The target is the secretion system C-terminal sorting domain-containing protein from unclassified Mangrovimonas.

Target sequence, possibly a single domain: MENNQIDLAKITYSKFSKELKVKASQGTNLKNVSVYNVLGQRILNKTRLNSNETSLIFSRVENQSYVVVIESSEGVFSKIIALNNL

Starting nanobody, numbered sequentially along the chain: QVQLVESGGGLVQAGDSLRLSCAASGLTSDSYVLGWFRQAPGREREFVASIMVRFNVTYGTDSVKGRFAISRDNAKNTMYLQMNSLKPEDTAVYYCAAWPLGGPYLDAGYWGQGTQVTVSS

Folding the sequences together gives this model.
Amino acid sequence: MENNQIDLAKITYSKFSKELKVKASQGTNLKNVSVYNVLGQRILNKTRLNSNETSLIFSRVENQSYVVVIESSEGVFSKIIALNNL
Amino acid sequence: QVQLVESGGGLVQAGDSLRLSCAASGLTSDSYVLGWFRQAPGREREFVASIMVRFNVTYGTDSVKGRFAISRDNAKNTMYLQMNSLKPEDTAVYYCAAWPLGGPYLDAGYWGQGTQVTVSS
Repeated sequence: MENNQIDLAKITYSKFSKELKVKASQGTNLKNVSVYNVLGQRILNKTRLNSNETSLIFSRVENQSYVVVIESSEGVFSKIIALNNL
Repeated sequence: QVQLVESGGGLVQAGDSLRLSCAASGLTSDSYVLGWFRQAPGREREFVASIMVRFNVTYGTDSVKGRFAISRDNAKNTMYLQMNSLKPEDTAVYYCAAWPLGGPYLDAGYWGQGTQVTVSS
């Protein structure tokens, strides 16, 4: 089963800058990006976006998976990412 | 009033499948998480899988990934845990739970009574 948003936004994390970067195709307008842990606690939330890309500071990463929820002009998409602090 | 009722547990052999159901009533919005936990004798209750209802996002822990799948019937307030390729290590009481999305952890949640799953070798 494929998530319908695999190719619609690229998510990367830089340990050096502590930035979670979200970039969609140029025709896609991001509106909200949220990061949840797997139990549904909201870790990060950035709202009222109006660009195809954004970044969020995520400095307290643990060895676990996180759910990134992206609300955009093309719909709501999500992606599970695995991060670590090593 | 939120009520959660599990069903579908039982005694099976290693390699078998089971599907657990959690009938949820009294949830009036999509701002919650539904999840499955399990507790084996002598062990702490552990998280198995979750679904964030508002976003229709599912997650399962590494120990069950590829074998268990959580799903929800959007027309019903029922979630499911499909358990394939069961192992004796999966023997536990399985609980469904519901708790607020984005807010407090499980301490503010609702819990079912549990359903026993026993996997014999």

Every structure here is a model, and every verdict on binding is a prediction drawn from the modeled interface rather than a measurement.

Is p.Ser50Tyr bad news for binding, given that Ser50 in the binder's CDR2 hydrogen-bonds to the backbone of target Val38? Yes, predicted binding suffers, and the starting design remains the baseline. Tyr50 bonds instead to the backbone of target Asn37 and lies against Val38, Leu39 and Gly40. The pose shifts: binder Phe55 reaches target Val76 and binder Val57 trades target Val67 for Ser78, while binder Phe47 and Leu101 lose target Leu39 and Gly40, respectively. The ring probably needs more room than the original fit allows.

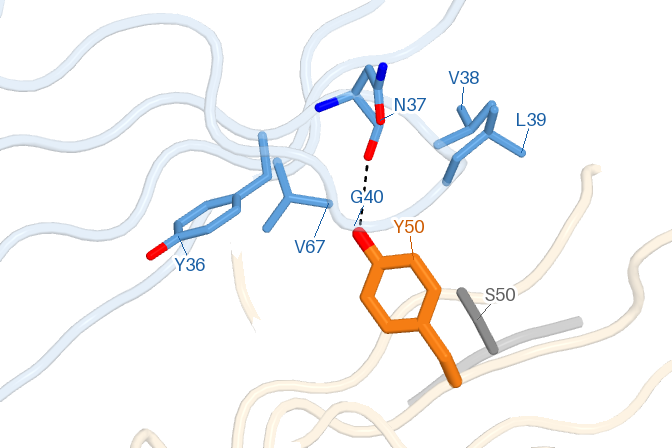
The p.Ser50Tyr site, with the old side chain gray, the new one orange and target residues, including Asn37 to Gly40, blue. In every panel, a dashed line is a polar contact in that particular model; some don't hold up in repeat predictions, and the text doesn't count them.

Binder Phe55, in CDR2, rests on target Tyr36 and Val69. In which direction does p.Phe55Tyr push binding? Upward, the model predicts, and this design becomes the baseline. Tyr55 keeps both contacts and adds target Val76. The hydroxyl lengthens the side chain while preserving its ring, which may let it cover more of the target's strands.

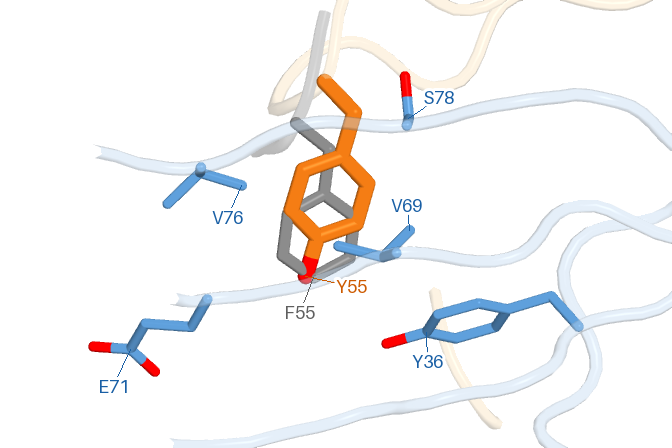
The p.Phe55Tyr site near target Tyr36, Val69 and Val76.

In CDR3, binder Gly102 makes backbone-to-backbone hydrogen bonds with target Gly40 and Arg42. Is p.Gly102Glu likely to hurt the interaction? Yes, it is predicted to hurt, so glycine stays. Glu102 keeps the bond to target Gly40, touches and hydrogen-bonds to Tyr36, and forms a salt bridge with Arg42, but loses the backbone bond to that arginine. The new contacts apparently cannot repay the loss of glycine's close approach or conformational freedom.

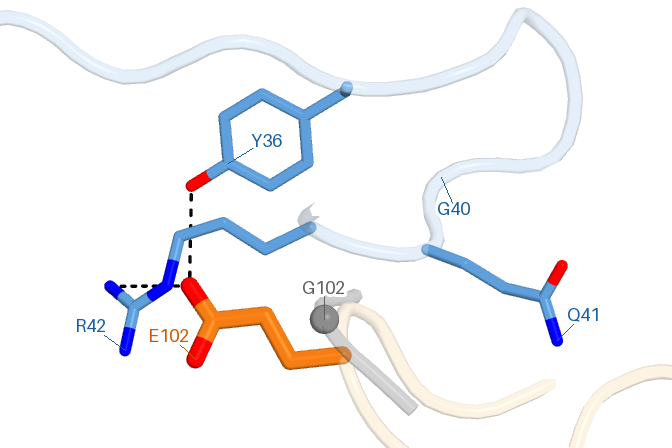
The p.Gly102Glu site beside target Tyr36, Gly40 and Arg42.

Binder Tyr59, in CDR2, lies across target Val38, Ser65 and Ile80. What is p.Tyr59Asp likely to do to binding? It is predicted to diminish it greatly, and the baseline stands. Asp59 reaches only target Val38. A short, charged side chain probably covers this largely nonpolar patch poorly, and shedding its water there would be costly.

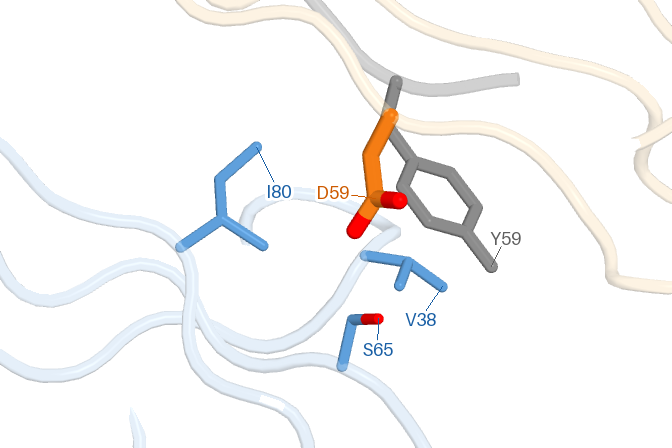
The p.Tyr59Asp site with target Val38, Ser65 and Ile80.

Binder Tyr105, in CDR3, leans on target Leu39. Does p.Tyr105Phe make the nanobody a weaker binder? No, predicted binding is about the same, and the substitution is not kept. Phe105 still meets target Leu39, suggesting that the hydroxyl contributes little.

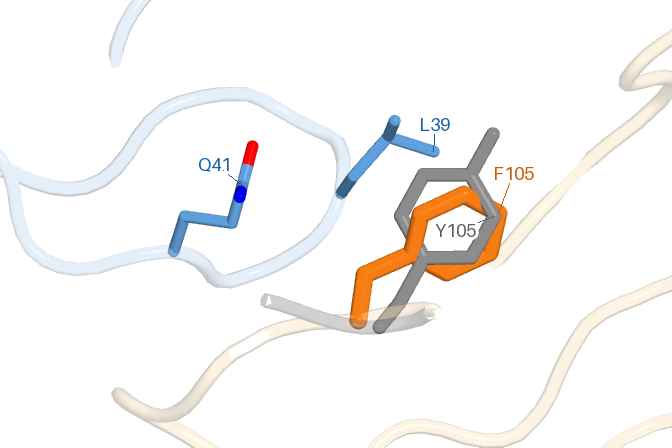
The p.Tyr105Phe site near target Leu39 and Gln41.

Binder Trp99, in CDR3, sits against target Leu39 and hydrogen-bonds to its backbone. Is p.Trp99Met bad news? No, the prediction is neutral, and the baseline is unchanged. Met99 keeps the contact without the hydrogen bond. Binder Val33 and Leu106 now also meet target Leu39, and the backbone of binder Pro104 bonds to target Gln41, which may offset the loss.

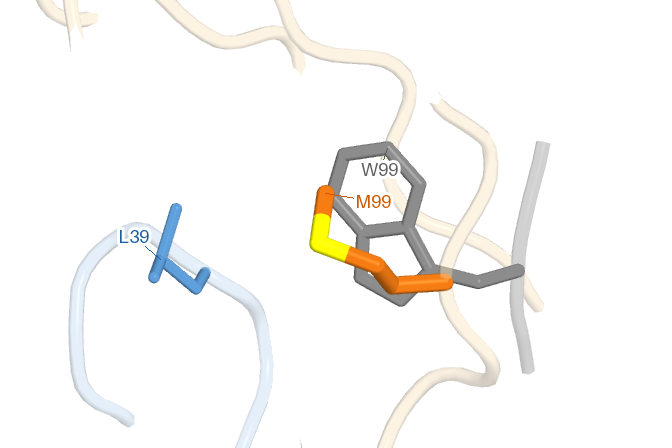
The p.Trp99Met site beside target Leu39.

Binder Pro104, in CDR3, only grazes target Gln41. Which way does p.Pro104Tyr push binding? Nowhere much: predicted binding stays put, and proline remains. Tyr104 makes fuller contact with target Gln41, but laying a ring against this flexible, polar residue seems to earn little.

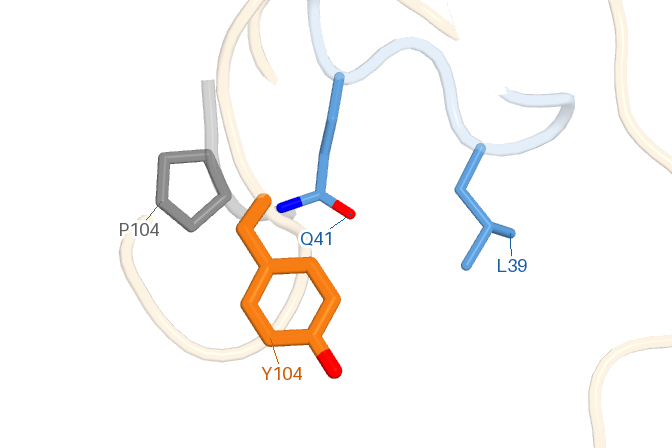
The p.Pro104Tyr site with target Leu39 and Gln41.

Would p.Gly102Gln hurt the interaction, replacing the binder glycine whose backbone bonds to target Gly40 and Arg42? Yes, predicted binding falls steeply, and the design is dropped. Gln102 loses both bonds and merely brushes those residues. A side chain here probably disrupts the backbone pairing, and neutral glutamine lacks the salt bridge that may have cushioned glutamate.

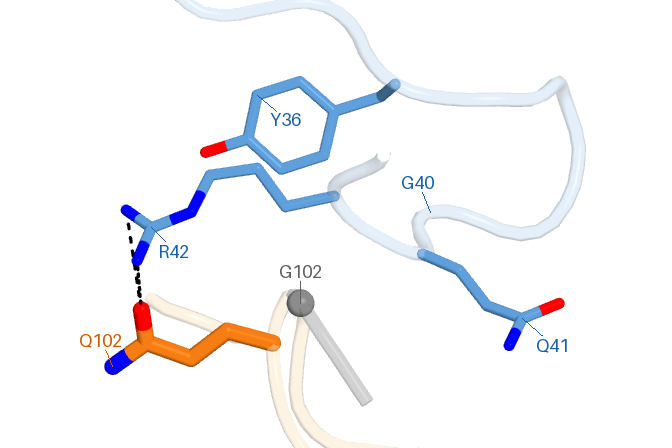
The p.Gly102Gln site near target Tyr36, Gly40 and Arg42.

Binder Val57, in CDR2, nestles against target Val67 and Ile80. What is p.Val57Tyr likely to do to binding? Diminish it, according to the model, so valine stays. Tyr57 touches the same pair, while binder Tyr59 loses target Ser65. The larger side chain gains no partner and may fit this spot less neatly.

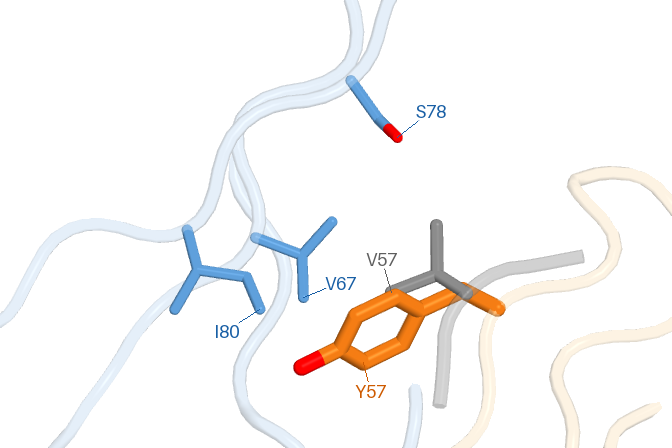
The p.Val57Tyr site with target Val67, Ser78 and Ile80.

Does p.Tyr59Phe weaken binding by removing the hydroxyl from the binder ring that covers target Val38, Ser65 and Ile80? Yes, the design is predicted to be weaker and is set aside. Phe59 keeps target Val38 and Ser65 but exchanges Ile80 for Val67, and binder Tyr55 loses target Tyr36. The hydroxyl may help position the ring, although no hydrogen bond from it to the target is seen.

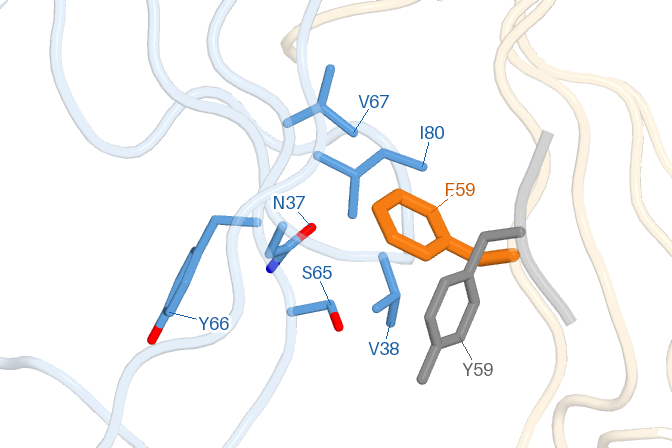
The p.Tyr59Phe site among target Val38, Ser65, Val67 and Ile80.

Binder Gly103, in CDR3, makes only glancing contact with target Gly40 and Gln41. Does p.Gly103Leu spell trouble? No, predicted binding hardly moves, and the baseline holds. Leu103 is just as marginal at the interface, so its bulk is probably accommodated away from the target.

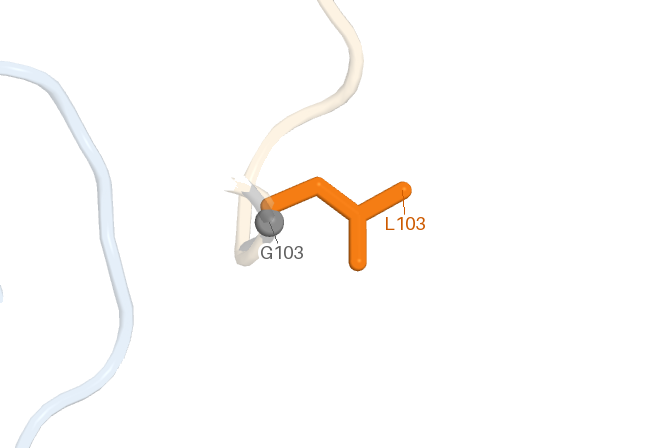
The p.Gly103Leu site, with no target residue close enough to draw.

Where does p.Tyr105Arg take binding, with a charged side chain replacing the binder ring on target Leu39? It stays about level in the model, and tyrosine is retained. Arg105 leaves target Leu39 and only skims Gln41, which gains a hydrogen bond from the backbone of binder Pro104. Either that bond compensates or the ring contributes little.

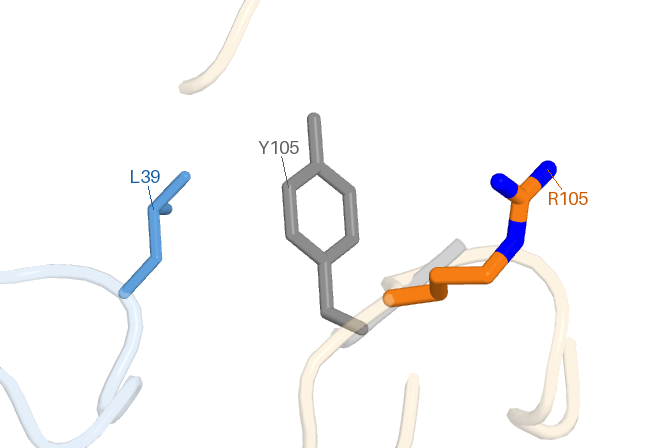
The p.Tyr105Arg site near target Leu39.

Binder Met52, in CDR2, contacts target Tyr36 and Val67. Is p.Met52Phe likely to harm the interaction? No, it is predicted to help, and it joins p.Phe55Tyr in the baseline. Phe52 keeps both partners and adds target Val38 and Gly40, although binder Tyr55 loses target Tyr36. A broad, rigid ring probably fills this nonpolar site between the target's strands and loop better than flexible methionine.

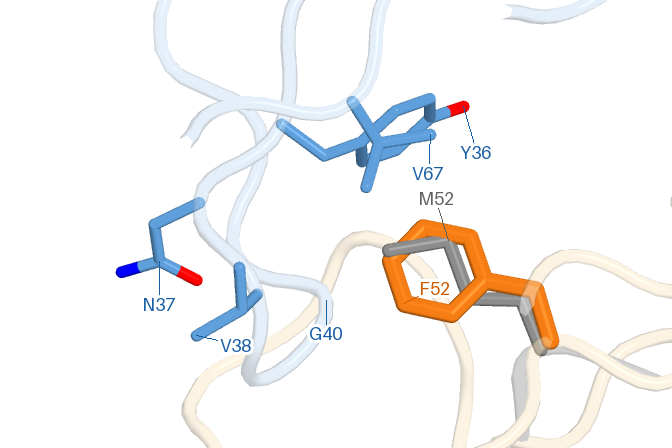
The p.Met52Phe site among target Tyr36, Val38, Gly40 and Val67.

Binder Val57 still rests on target Val67 and Ile80. What should we expect from p.Val57Phe? Predicted binding diminishes, and the substitution is discarded. Phe57 has the same partners, so the contacts alone do not explain the drop. Since tyrosine also fares worse, the position seems to prefer a compact side chain to an aromatic one.

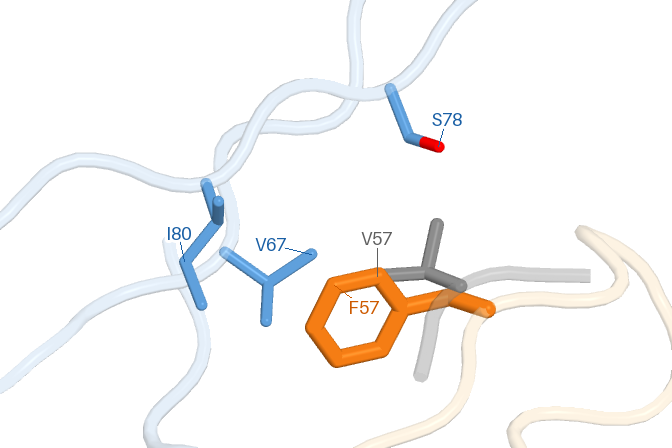
The p.Val57Phe site beside target Val67, Ser78 and Ile80.

Does p.Trp99Gly make a weaker binder by removing the side chain that touches target Leu39 and bonds to its backbone? No, predicted binding is essentially unchanged, and the baseline keeps tryptophan. Gly99 has no lasting target contact and binder Leu101 loses target Gly40, but binder Leu106 meets target Leu39, as it does with Met99. Neighboring residues may be able to cover for the missing ring.

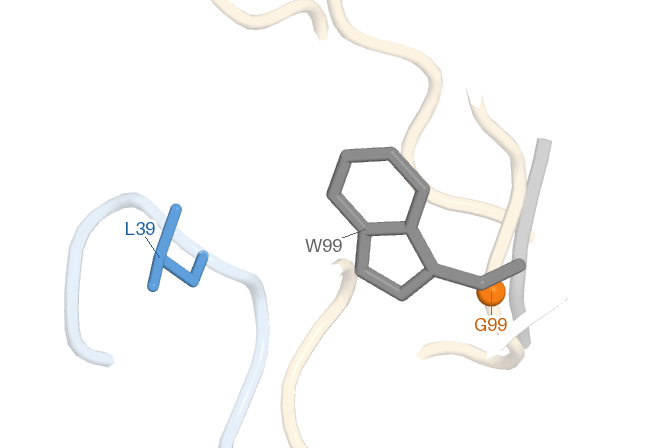
The p.Trp99Gly site with target Leu39.

Binder Arg54, in CDR2, has no consistent contact with the target. Is p.Arg54Lys bad news for binding? No, it is predicted to be neutral and is not carried forward. Lys54 does not engage the target either, which probably explains why this exchange of positive side chains matters so little.

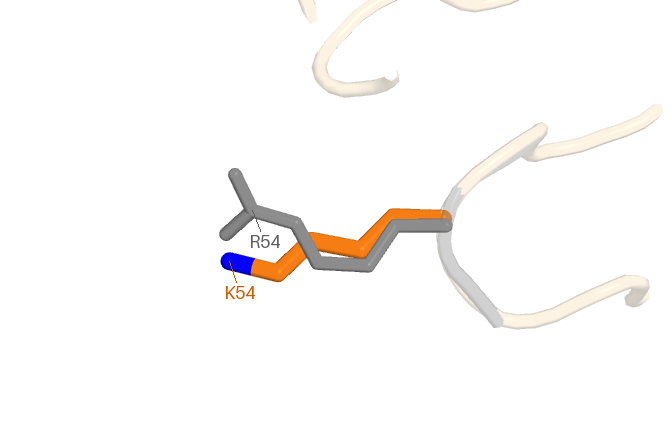
The p.Arg54Lys site, with no target residue near enough to show.

In the current baseline, binder Gly102 pairs its backbone with that of target Gly40. In which direction does p.Gly102Tyr push binding? Far downward in the prediction, so glycine stays. The model finds no reliable placement for this design, leaving its contacts unknown. The result is consistent with a position that needs glycine's small size or flexibility.

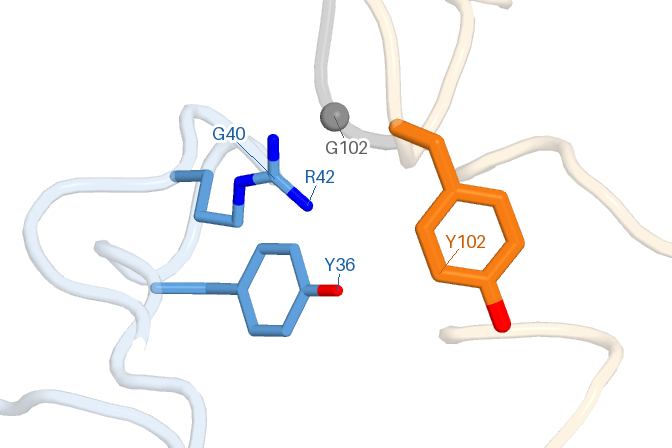
The p.Gly102Tyr site with target Tyr36, Gly40 and Arg42.

Binder Leu101, in CDR3, lies against target Tyr36 and Gly40. Might p.Leu101Ile hurt the interaction? Yes, it is expected to, and leucine is kept. Ile101 holds target Tyr36 but loses Gly40, while binder Tyr55 picks up target Ser78. Isoleucine is the same size but branches closer to the backbone, so shape is the likely cause.

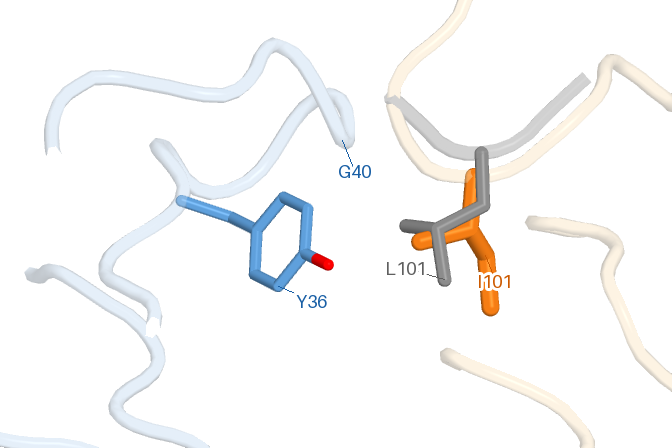
The p.Leu101Ile site beside target Tyr36 and Gly40.

The best design overall is p.Met52Phe + p.Phe55Tyr. It is predicted to bind far better than the starting nanobody, with moderate confidence in the modeled interface.

Final sequence: QVQLVESGGGLVQAGDSLRLSCAASGLTSDSYVLGWFRQAPGREREFVASIFVRYNVTYGTDSVKGRFAISRDNAKNTMYLQMNSLKPEDTAVYYCAAWPLGGPYLDAGYWGQGTQVTVSS

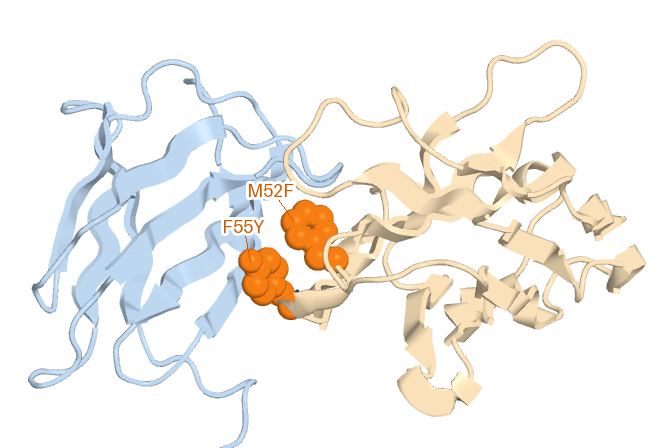
The whole final complex, with the target pale blue, the binder pale orange and the side chains from p.Met52Phe + p.Phe55Tyr as orange spheres.

The predictions favor a binder that covers the target's strand residues Tyr36, Val67, Val69, Val76 and Ile80 while hydrogen-bonding to the backbone of its Asn37 to Arg42 loop. In the binder's CDR2, that means aromatic rings at selected positions: phenylalanine at 52 and tyrosine at 55 and 59. Alongside them, small Ser50 and compact Val57 fare better than the rings tried in their place. In CDR3, the predictions favor leucine at 101 and especially glycine at 102, paired with the backbone of target Gly40.

Binder Phe47, Trp99 and Tyr105 gather around target Leu39, but the substitutions tried at 99 and 105 make little predicted difference, as do those at binder positions 54, 103 and 104. The changes to avoid in the binder are aromatic bulk at 50 or 57, loss of the ring or hydroxyl at 59, branching near the backbone at 101, and an added side chain at 102, even one that offers a salt bridge.